# Fitting a helical minibinder to a Rhodococcus DUF3237 protein

How can a small helical protein grip a surface where charged and greasy side chains lie side by side? Covering nonpolar groups is favorable, but polar groups stripped of water need new partners. This is the problem posed by the target, a DUF3237 domain-containing protein from Rhodococcus. All structures and effects described here come from computer prediction, with no measurement of binding.

Target sequence: MQNLWIARDVRPVVCYNGAMSHTSTESIPSLRHVLSVDFDTERTASPGHPEGNRYLLTATGGRFRGEGPDGFFDGVVNSASDWVTQHPDGSMSLDVRAQLQTSDGTVILMTYDGVSADGQVHTAPRFSAPSESAFAWMNRLVCISVGTVRNGGVSYTVYTLA

Starting binder sequence: SLRDDLDFYLRYLYRLADRMSADDDDPEARRLVQRIVNAANNFVDSDDPTPAQLAEIRALLRRLQDRYRRWRRRR

Computed backbone of the complex, before any changes:
């Protein structure tokens, strides 16, 4: 059904993600977008550790945006560190601790491990928000994310079960 | 990027306007939607769009969101 409030002459290109569905003998749960975060990072290499080559990524900035039960929210990355291990087979294990801050000042901690292999970055983020904040709902999420490496940073789209 | 942020705001706007237009009795909300659309078109048509233009769109969207929260509580 067309929305009568929006003129047809809006021209921004919008990529719309439809729900993915499969036919199987078991149901496949749907995902719901929680937030997307863009980390701007600097990288330092430290090769030759017993576990393999190490890379240390430190955030120089970043932003995030998402949708919660009270509407959209957004903010900035105050800090983040990723303690990467590159294994002998070329895959990488991620170990990230990030501090996000919403535009109204709420600090949300985002932590995750993950794997970078075969051109794909997948992680399992957890969030910690103050119990009395409007973001306490994030404390109960079980999430997955998809990362995209770019020049000077990395971006993640975070999902939970719908 | 500023364009990725705009795309997110517009997707949210479309969903919000769809929910609010079900009771077509809110001319202030309609005016806000039109202002956001106009600002978004100006952003897209600009050769050098600015963070200030995006901040205006965000502020208008916040006003619409606040109005939606009031509308939802009355139902």
């Amino acid at each position: 059904m067309q929305n009568l409030w929006i003129a047809r002459d809006v021209r921004p290109v919008v990529c719309y993600n439809g729900a993915m569905s499969h036919t199987s003998t078991e149901s496949i749960p749907s995902l719901r977008h929680v937030l997307s975060v863009d980390f701007d990072t600097e990288r330092t290499a430290s090769p030759g550790h017993p576990e393999g080559n190490r890379y240390l990524l430190t955030a120089t900035g970043g932003r995030f945006r998402g949708e919660g039960p009270d509407g959209f929210f957004d903010g900035v990355v105050n800090s983040a560190s990723d303690w990467v291990t590159q294994h002998p087979d070329g895959s990488m294990s991620l170990d990230v601790r990030a501090q996000l801050q919403t535009s109204d000042g709420t600090v949300i901690l985002m932590t995750y491990d993950g794997v970078s292999a075969d051109g794909q970055v997948h992680t399992a983020p957890r969030f910690s928000a103050p119990s009395e904040s409007a973001f306490a709902w994030m404390n109960r999420l079980v999430c997955i994310s998809v990362g995209t490496v770019r020049n000077g940073g990395v971006s993640y789209t975070v999902y939970t079960l719908a | 990027s500023l364009r990725d942020d705009l795309d997110f705001y517009l997707r949210y706007l479309y969903r919000l306007a769809d929910r609010m237009s079900a009771d077509d009795d809110d001319p202030e909300a309609r005016r806000l939607v039109q202002r956001i659309v106009n600002a978004a078109n100006n952003f897209v048509d600009s050769d050098d769009p600015t963070p200030a233009q995006l901040a205006e769109i965000r502020a208008l969207l916040r006003r619409l969101q606040d109005r939606y929260r009031r509308w939802r509580r009355r139902r």

The 75-residue starting binder has no reliable predicted position on the target. Each variant is compared with the reference, the best design up to that point. Substitutions always refer to the binder.

## S21G

Problem: What does S21G, in helix 1, do?

Solution: Predicted binding is essentially unchanged. Glycine removes a small polar side chain and adds backbone flexibility, but neither version docks convincingly. The starting design remains the reference.

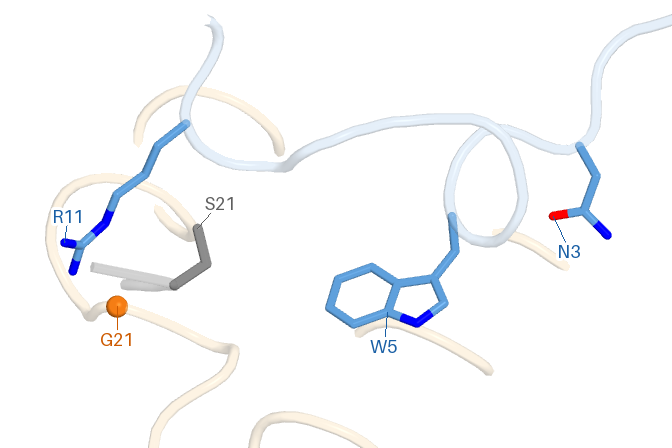
S21G near target Asn3, Trp5 and Arg11, with the old side chain in gray, the new in orange and target residues in blue. The close-ups each come from a single predicted structure, whose polar contacts are dashed; the description keeps to bonds found in a majority of the models.

## R11K and A17H

Problem: How do R11K and A17H, both in helix 1, fare?

Solution: The variant comes out about level in the prediction. Lysine keeps the positive charge and histidine adds a polar ring, yet the binder still finds no definite position. Neither is kept.

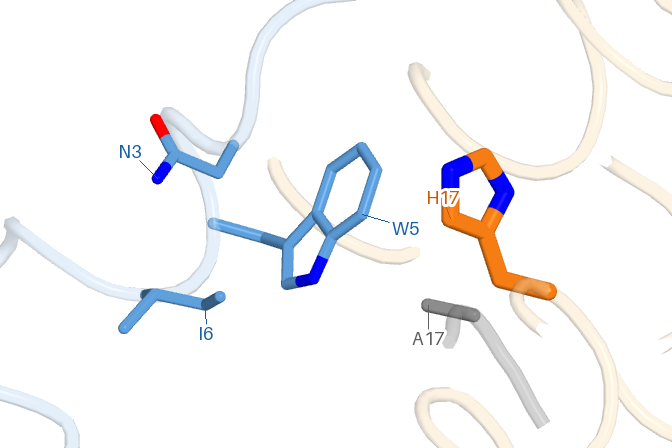
A17H near target Asn3, Trp5 and Ile6.

## L16Y

Problem: What follows from L16Y in helix 1?

Solution: Predicted binding is greatly improved, and the variant becomes the reference. The binder now docks, with Tyr16 grazing target Asp70, Gly71 and Phe72. A ring tipped with a hydroxyl may suit this partly polar edge better than leucine, though such light contact hardly explains so large an effect.

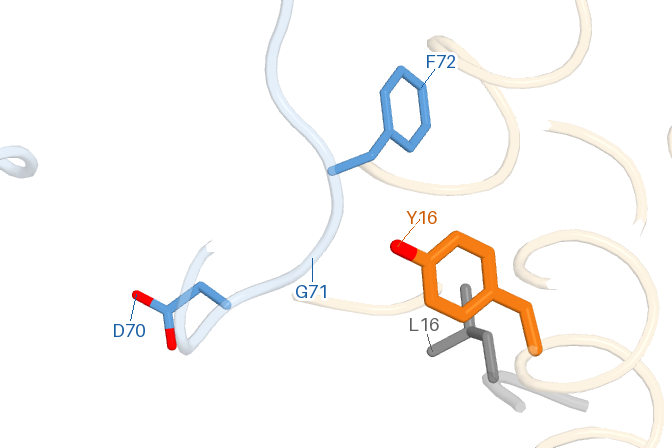
L16Y beside target Asp70, Gly71 and Phe72.

## Y12L and Q65E

Problem: What happens with Y12L in helix 1 and Q65E in helix 3?

Solution: Computed binding goes down, so both are dropped. Leucine still touches target Glu67 and Phe72 but loses tyrosine's hydrogen bond to Glu67 and its contact with Gly71. Binder Glu65 keeps glutamine's hydrogen bond to the target Phe72 backbone. The salt bridge from binder Arg11 to target Glu67 also disappears. Weaker pairing with Glu67 is a plausible cause, though the added negative charge could contribute.

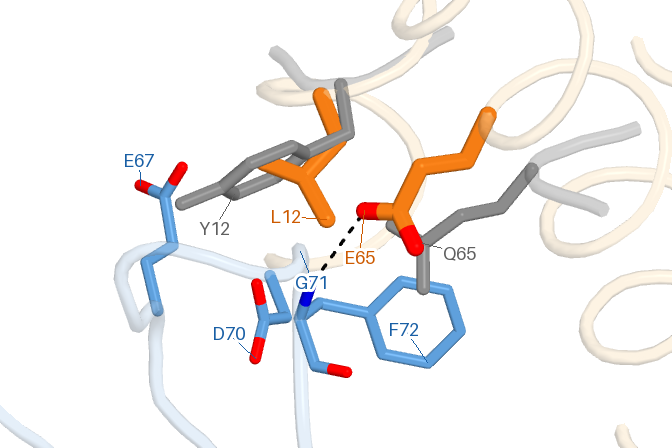
Y12L and Q65E with target Glu67, Asp70, Gly71 and Phe72.

## R62Y

Problem: How does R62Y, in helix 3, affect the design?

Solution: Predicted affinity stays about the same, as does the reference. Arginine rests on target Phe72 and hydrogen-bonds to Ser103. Tyrosine keeps the Phe72 contact and instead bonds to the side chain and backbone of target Asp74. Binder Tyr9 loses its own hydrogen bond to Asp74, so the changes may cancel.

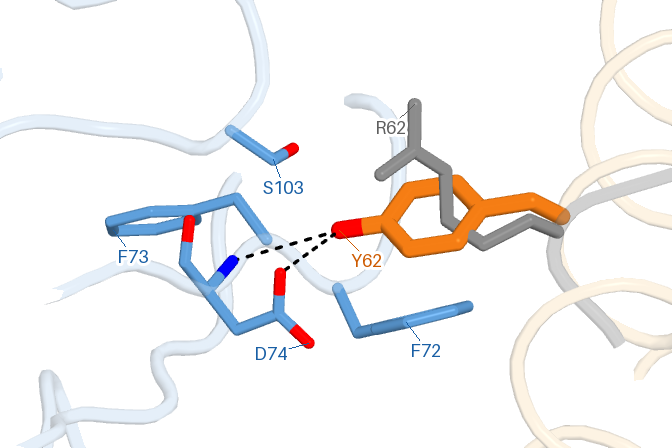
R62Y with target Phe72, Phe73, Asp74 and Ser103.

## F8L and A40P

Problem: What comes of F8L in helix 1 with A40P in helix 2?

Solution: The result is a large predicted loss, and both are discarded. Binder Phe8 lies across target Arg65, Gly66, Glu67 and Phe72, and Ala40 touches target Val10; the variant no longer docks reliably. Leucine lacks the broad flat ring and proline disrupts helices, so either could be responsible.

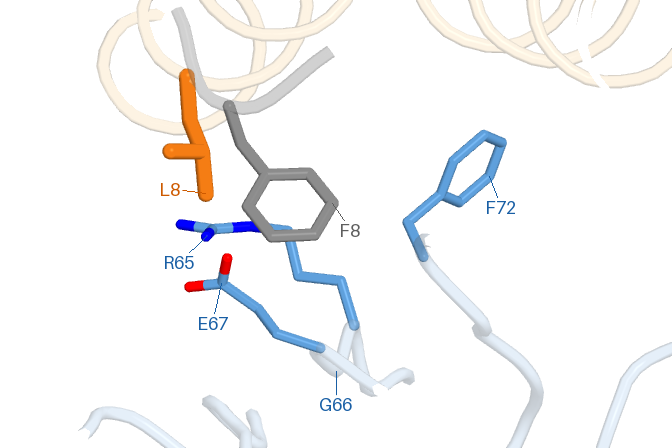
F8L, overlaid on the reference pose, with target Arg65, Gly66, Glu67 and Phe72.

## F8W and L10M

Problem: How do F8W and L10M, in helix 1, compare with the reference?

Solution: The variant falls far behind in the prediction and is set aside. With no dependable docking, neither Phe8's contacts nor Leu10's contact with target Val10 has a clear replacement. Tryptophan may be too bulky for phenylalanine's place, but the more flexible methionine cannot be ruled out.

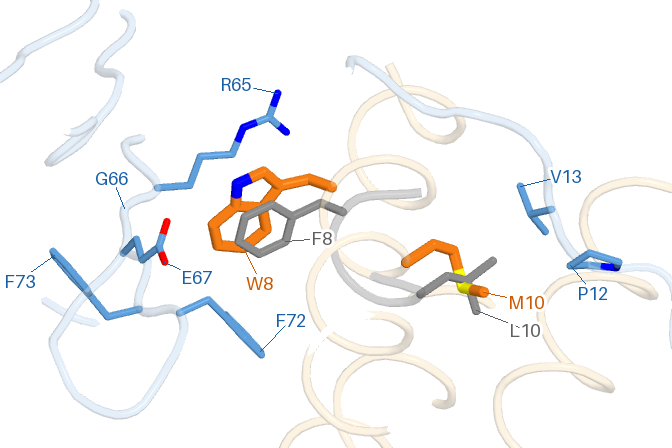
F8W and L10M with target Pro12, Val13, Arg65, Glu67 and Phe72.

## D26W and R58H

Problem: What is the effect of D26W, in a loop, and R58H, in helix 3?

Solution: Predicted affinity is much lower, and neither is retained. Asp26 only skims target Trp5, and its replacement finds no lasting partner. Histidine touches target Phe72 and trades Arg58's salt bridge to target Asp74 for a hydrogen bond. The binder moves, losing helix 1 contacts with target Trp5 and Ile6. The salt bridge may matter, despite arginine's closeness to the positive target Arg63.

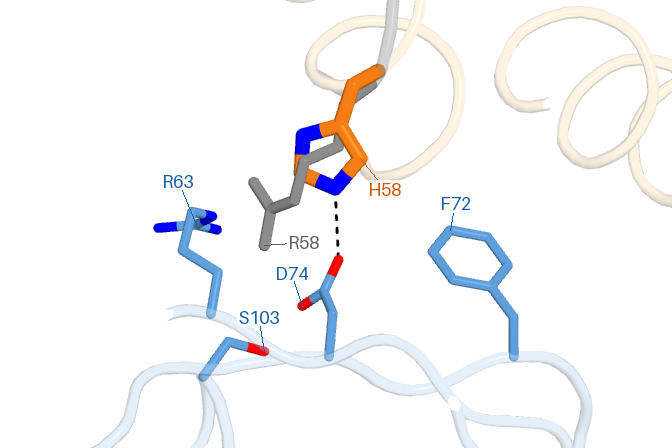
R58H with target Arg63, Phe72, Asp74 and Ser103.

## F8R and R30I

Problem: Where do F8R in helix 1 and R30I in helix 2 lead?

Solution: Computed binding drops sharply, so the reference stands. Phe8's ring gives way to a positive charge that could repel target Arg65, while Arg30, which lies against target Trp5, becomes short and branched. No clear docking remains, and the two effects cannot be separated.

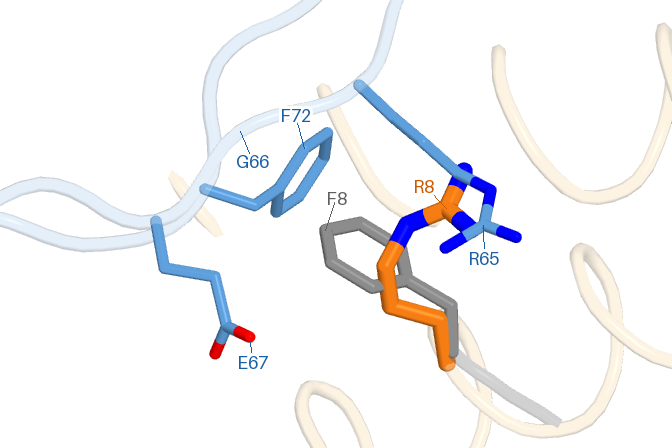
F8R, overlaid on the reference pose, with target Arg65, Gly66, Glu67 and Phe72.

## D5E and Y12D

Problem: What do D5E and Y12D do in helix 1?

Solution: Predicted binding is greatly reduced, and both are dropped. In the reference, Asp5 pairs with target Arg65 and Tyr12 bonds to target Glu67; the variant has no settled position. D5E merely lengthens an acid, whereas Y12D removes a ring and sets a negative charge beside Glu67, making it the likelier cause.

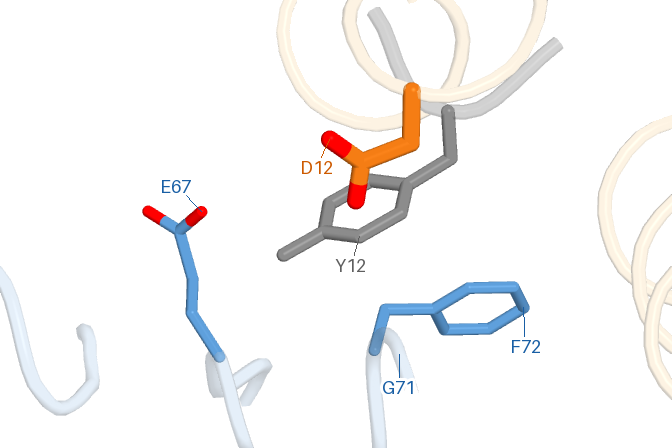
Y12D, overlaid on the reference pose, with target Glu67, Gly71 and Phe72.

## Y9F and Y14D

Problem: How does this reference respond to Y9F and Y14D in helix 1?

Solution: There is a large predicted loss, and the pair is not adopted. Tyr9 touches target Phe72 and hydrogen-bonds to Asp74, a bond phenylalanine cannot make. Tyr14 contacts target Ile6 and Pro12 and bonds to the Val10 backbone. Giving up both anchors may explain why docking becomes uncertain.

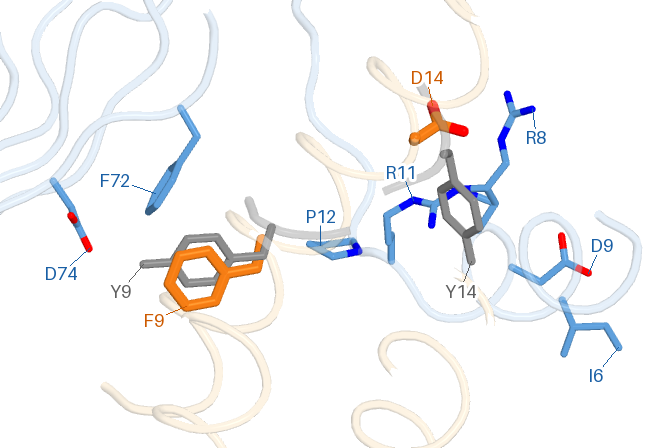
Y9F and Y14D with target Ile6, Arg11, Pro12, Phe72 and Asp74.

## Y12W and R62Y

Problem: What happens when Y12W in helix 1 accompanies R62Y in helix 3?

Solution: The variant comes out ahead in the prediction and becomes the reference. Tryptophan keeps tyrosine's hydrogen bond to target Glu67 and its contacts with Gly71 and Phe72. Binder Tyr62 again bonds to target Asp74, while binder Tyr9 loses its hold on Asp74 and Phe72. Since R62Y alone makes little difference, the larger ring at position 12 probably helps, by itself or together with Tyr62.

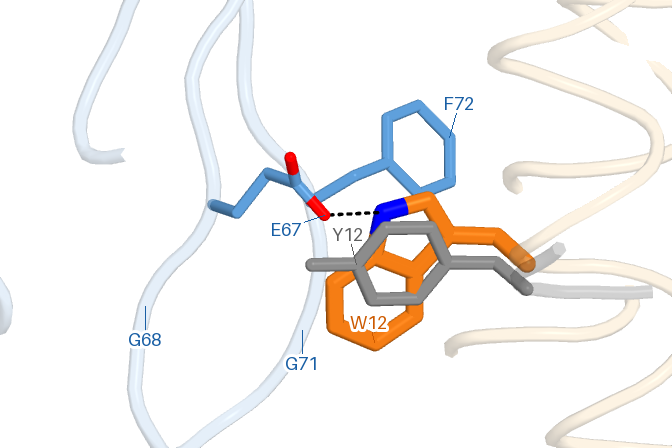
Y12W with target Glu67, Gly68, Gly71 and Phe72.

## Y9F and Y14D with Trp12 and Tyr62

Problem: What do Y9F and Y14D do in this background?

Solution: Predicted affinity is higher, and both enter the reference. Tyr9 now only brushes target Asp74, so its hydroxyl appears expendable, and phenylalanine regains contact with target Phe72. Asp14 exchanges tyrosine's contacts with target Ile6 and Val10 for a salt bridge to target Arg11. The same pair thus has opposite effects in two backgrounds, perhaps because binder Tyr62 now satisfies Asp74.

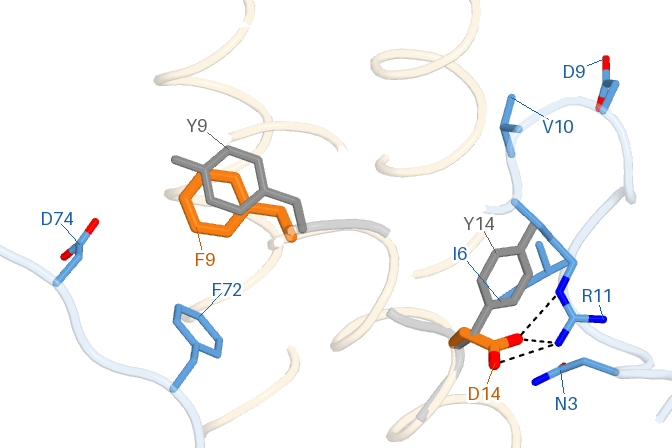
Y9F and Y14D with target Ile6, Val10, Arg11, Phe72 and Asp74.

## R11E and L13F

Problem: How do R11E and L13F, in helix 1, turn out?

Solution: Computed binding goes far down, and neither is kept. Binder Arg11 pairs with target Glu67 and Leu13 touches target Ile6, but neither replacement holds a contact. The binder repositions, and its Phe8 and Trp12 also leave Glu67. Repulsion between the glutamates is a likely factor, possibly alongside phenylalanine's bulk.

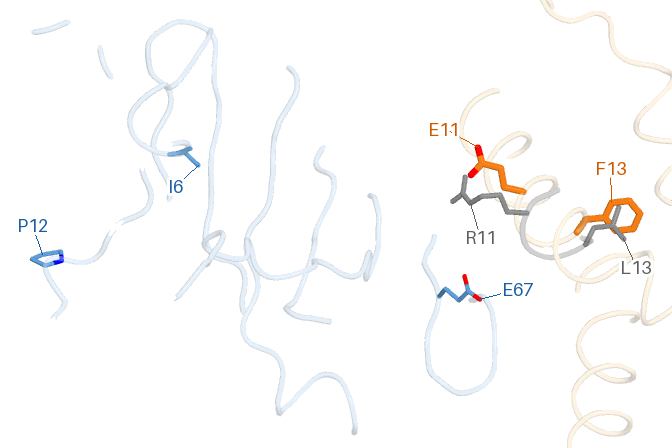
R11E and L13F with target Ile6, Pro12 and Glu67.

## M20F and Y62F

Problem: What results from M20F in helix 1 and Y62F in helix 3?

Solution: The variant finishes far behind in the prediction, leaving the reference in place. Met20 nestles against target Trp5, which the stiffer phenylalanine scarcely reaches. Phe62 still touches target Phe72 and Asp74 but has no hydroxyl to bond with Asp74. The binder sits differently, and either loss could be the cause.

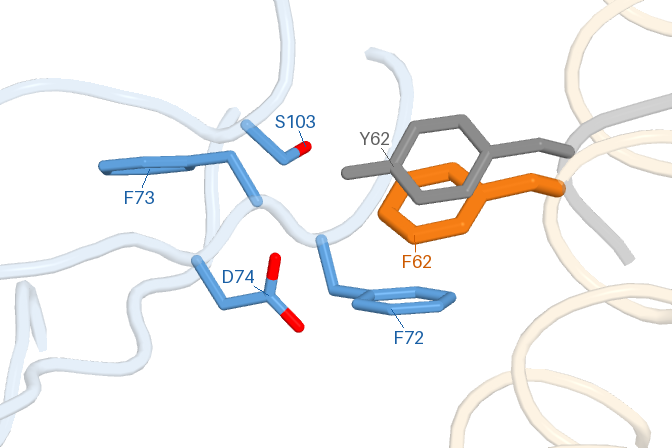
Y62F with target Phe72, Phe73, Asp74 and Ser103.

## D18E and A40I

Problem: What about D18E in helix 1 with A40I in helix 2?

Solution: Predicted binding is reduced, so both are discarded. Asp18 and Ala40 lightly touch target Asn3 and Val10, respectively, and their larger replacements make no consistent contact. The binder moves and its Val37 leaves target Ile6, suggesting that the added bulk disturbs the fit.

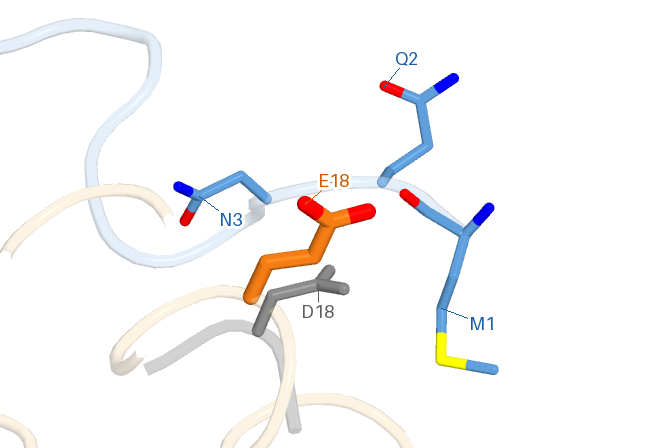
D18E near target Met1, Gln2 and Asn3.

## F9Q and D14E

Problem: How do F9Q and D14E in helix 1 perform?

Solution: Predicted affinity is far lower, and the pair is dropped. Glutamine removes the ring touching target Phe72, while glutamate lengthens the acid paired with target Arg11. Reliable docking is lost. The missing ring is the bigger chemical change, though salt-bridge geometry may also matter.

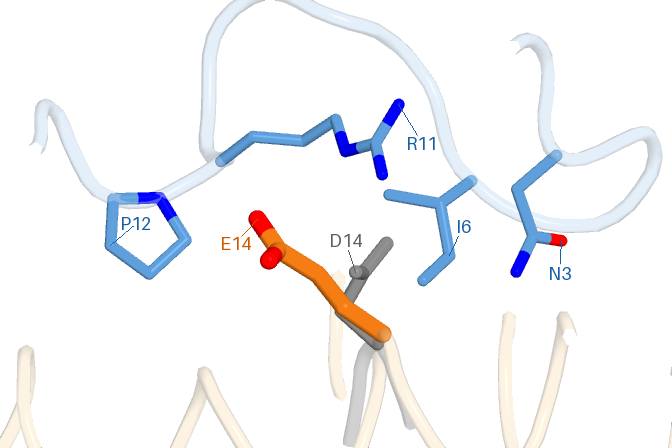
D14E, overlaid on the reference pose, with target Asn3, Ile6, Arg11 and Pro12.

## F9R

Problem: What does F9R, in helix 1, do?

Solution: It brings a large predicted loss and is not kept. Arginine gains a salt bridge to target Asp74 but gives up the Phe72 contact. The binder shifts, separating its Asp5 from target Arg65 and its Val37 from target Ile6. A new charge pair apparently cannot replace an aromatic ring here.

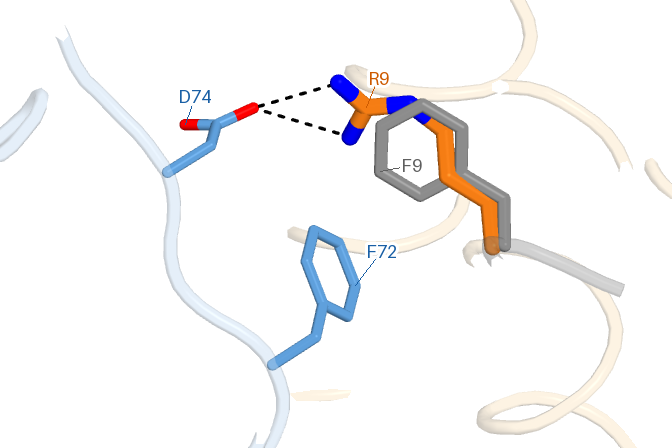
F9R with target Phe72 and Asp74.

## What this target wants

The best design carries Y9F, Y12W, Y14D, L16Y and R62Y. Its predicted binding is greatly improved over the start, with a confidently modelled interface.

Final binder sequence: SLRDDLDFFLRWLDRYADRMSADDDDPEARRLVQRIVNAANNFVDSDDPTPAQLAEIRALLYRLQDRYRRWRRRR

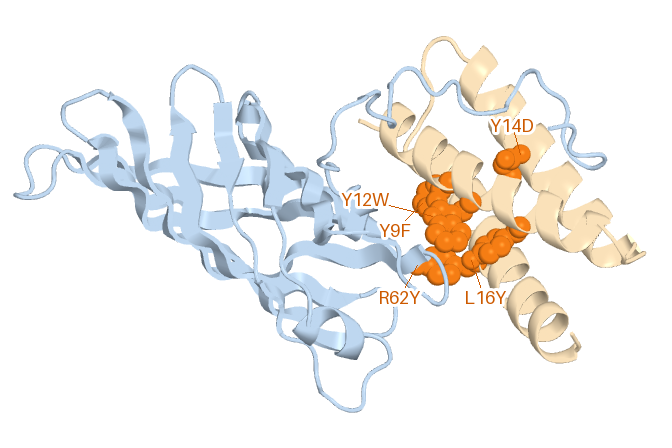
The final complex, with the target in pale blue, the binder in pale orange and side chains that differ from the start as orange spheres.

The predictions favor aromatic side chains around target Phe72: binder Phe8, Phe9, Trp12, Tyr16 and Tyr62. Trp12 and Tyr62 also donate hydrogen bonds, to target Glu67 and Asp74 respectively. A second, largely nonpolar patch sets binder Met20 and Val33 against target Trp5, and binder Leu13 and Val37 against target Ile6.

Around these patches, the favored design matches charges. Binder Asp5 and Asp14 meet target Arg65 and Arg11, while binder Arg11, Arg58 and Arg72 meet target Glu67, Asp74 and Asp70.

The predictions disfavor arginine at binder position 9 and, less certainly because the substitutions come in pairs, replacing Phe8, losing the ring at 9 or 12, or placing acids at 11 or 12 near target Glu67. They also favor keeping a hydrogen-bonding partner for target Asp74: the hydroxyl at binder position 9 appears dispensable only once Trp12 and Tyr62 are present.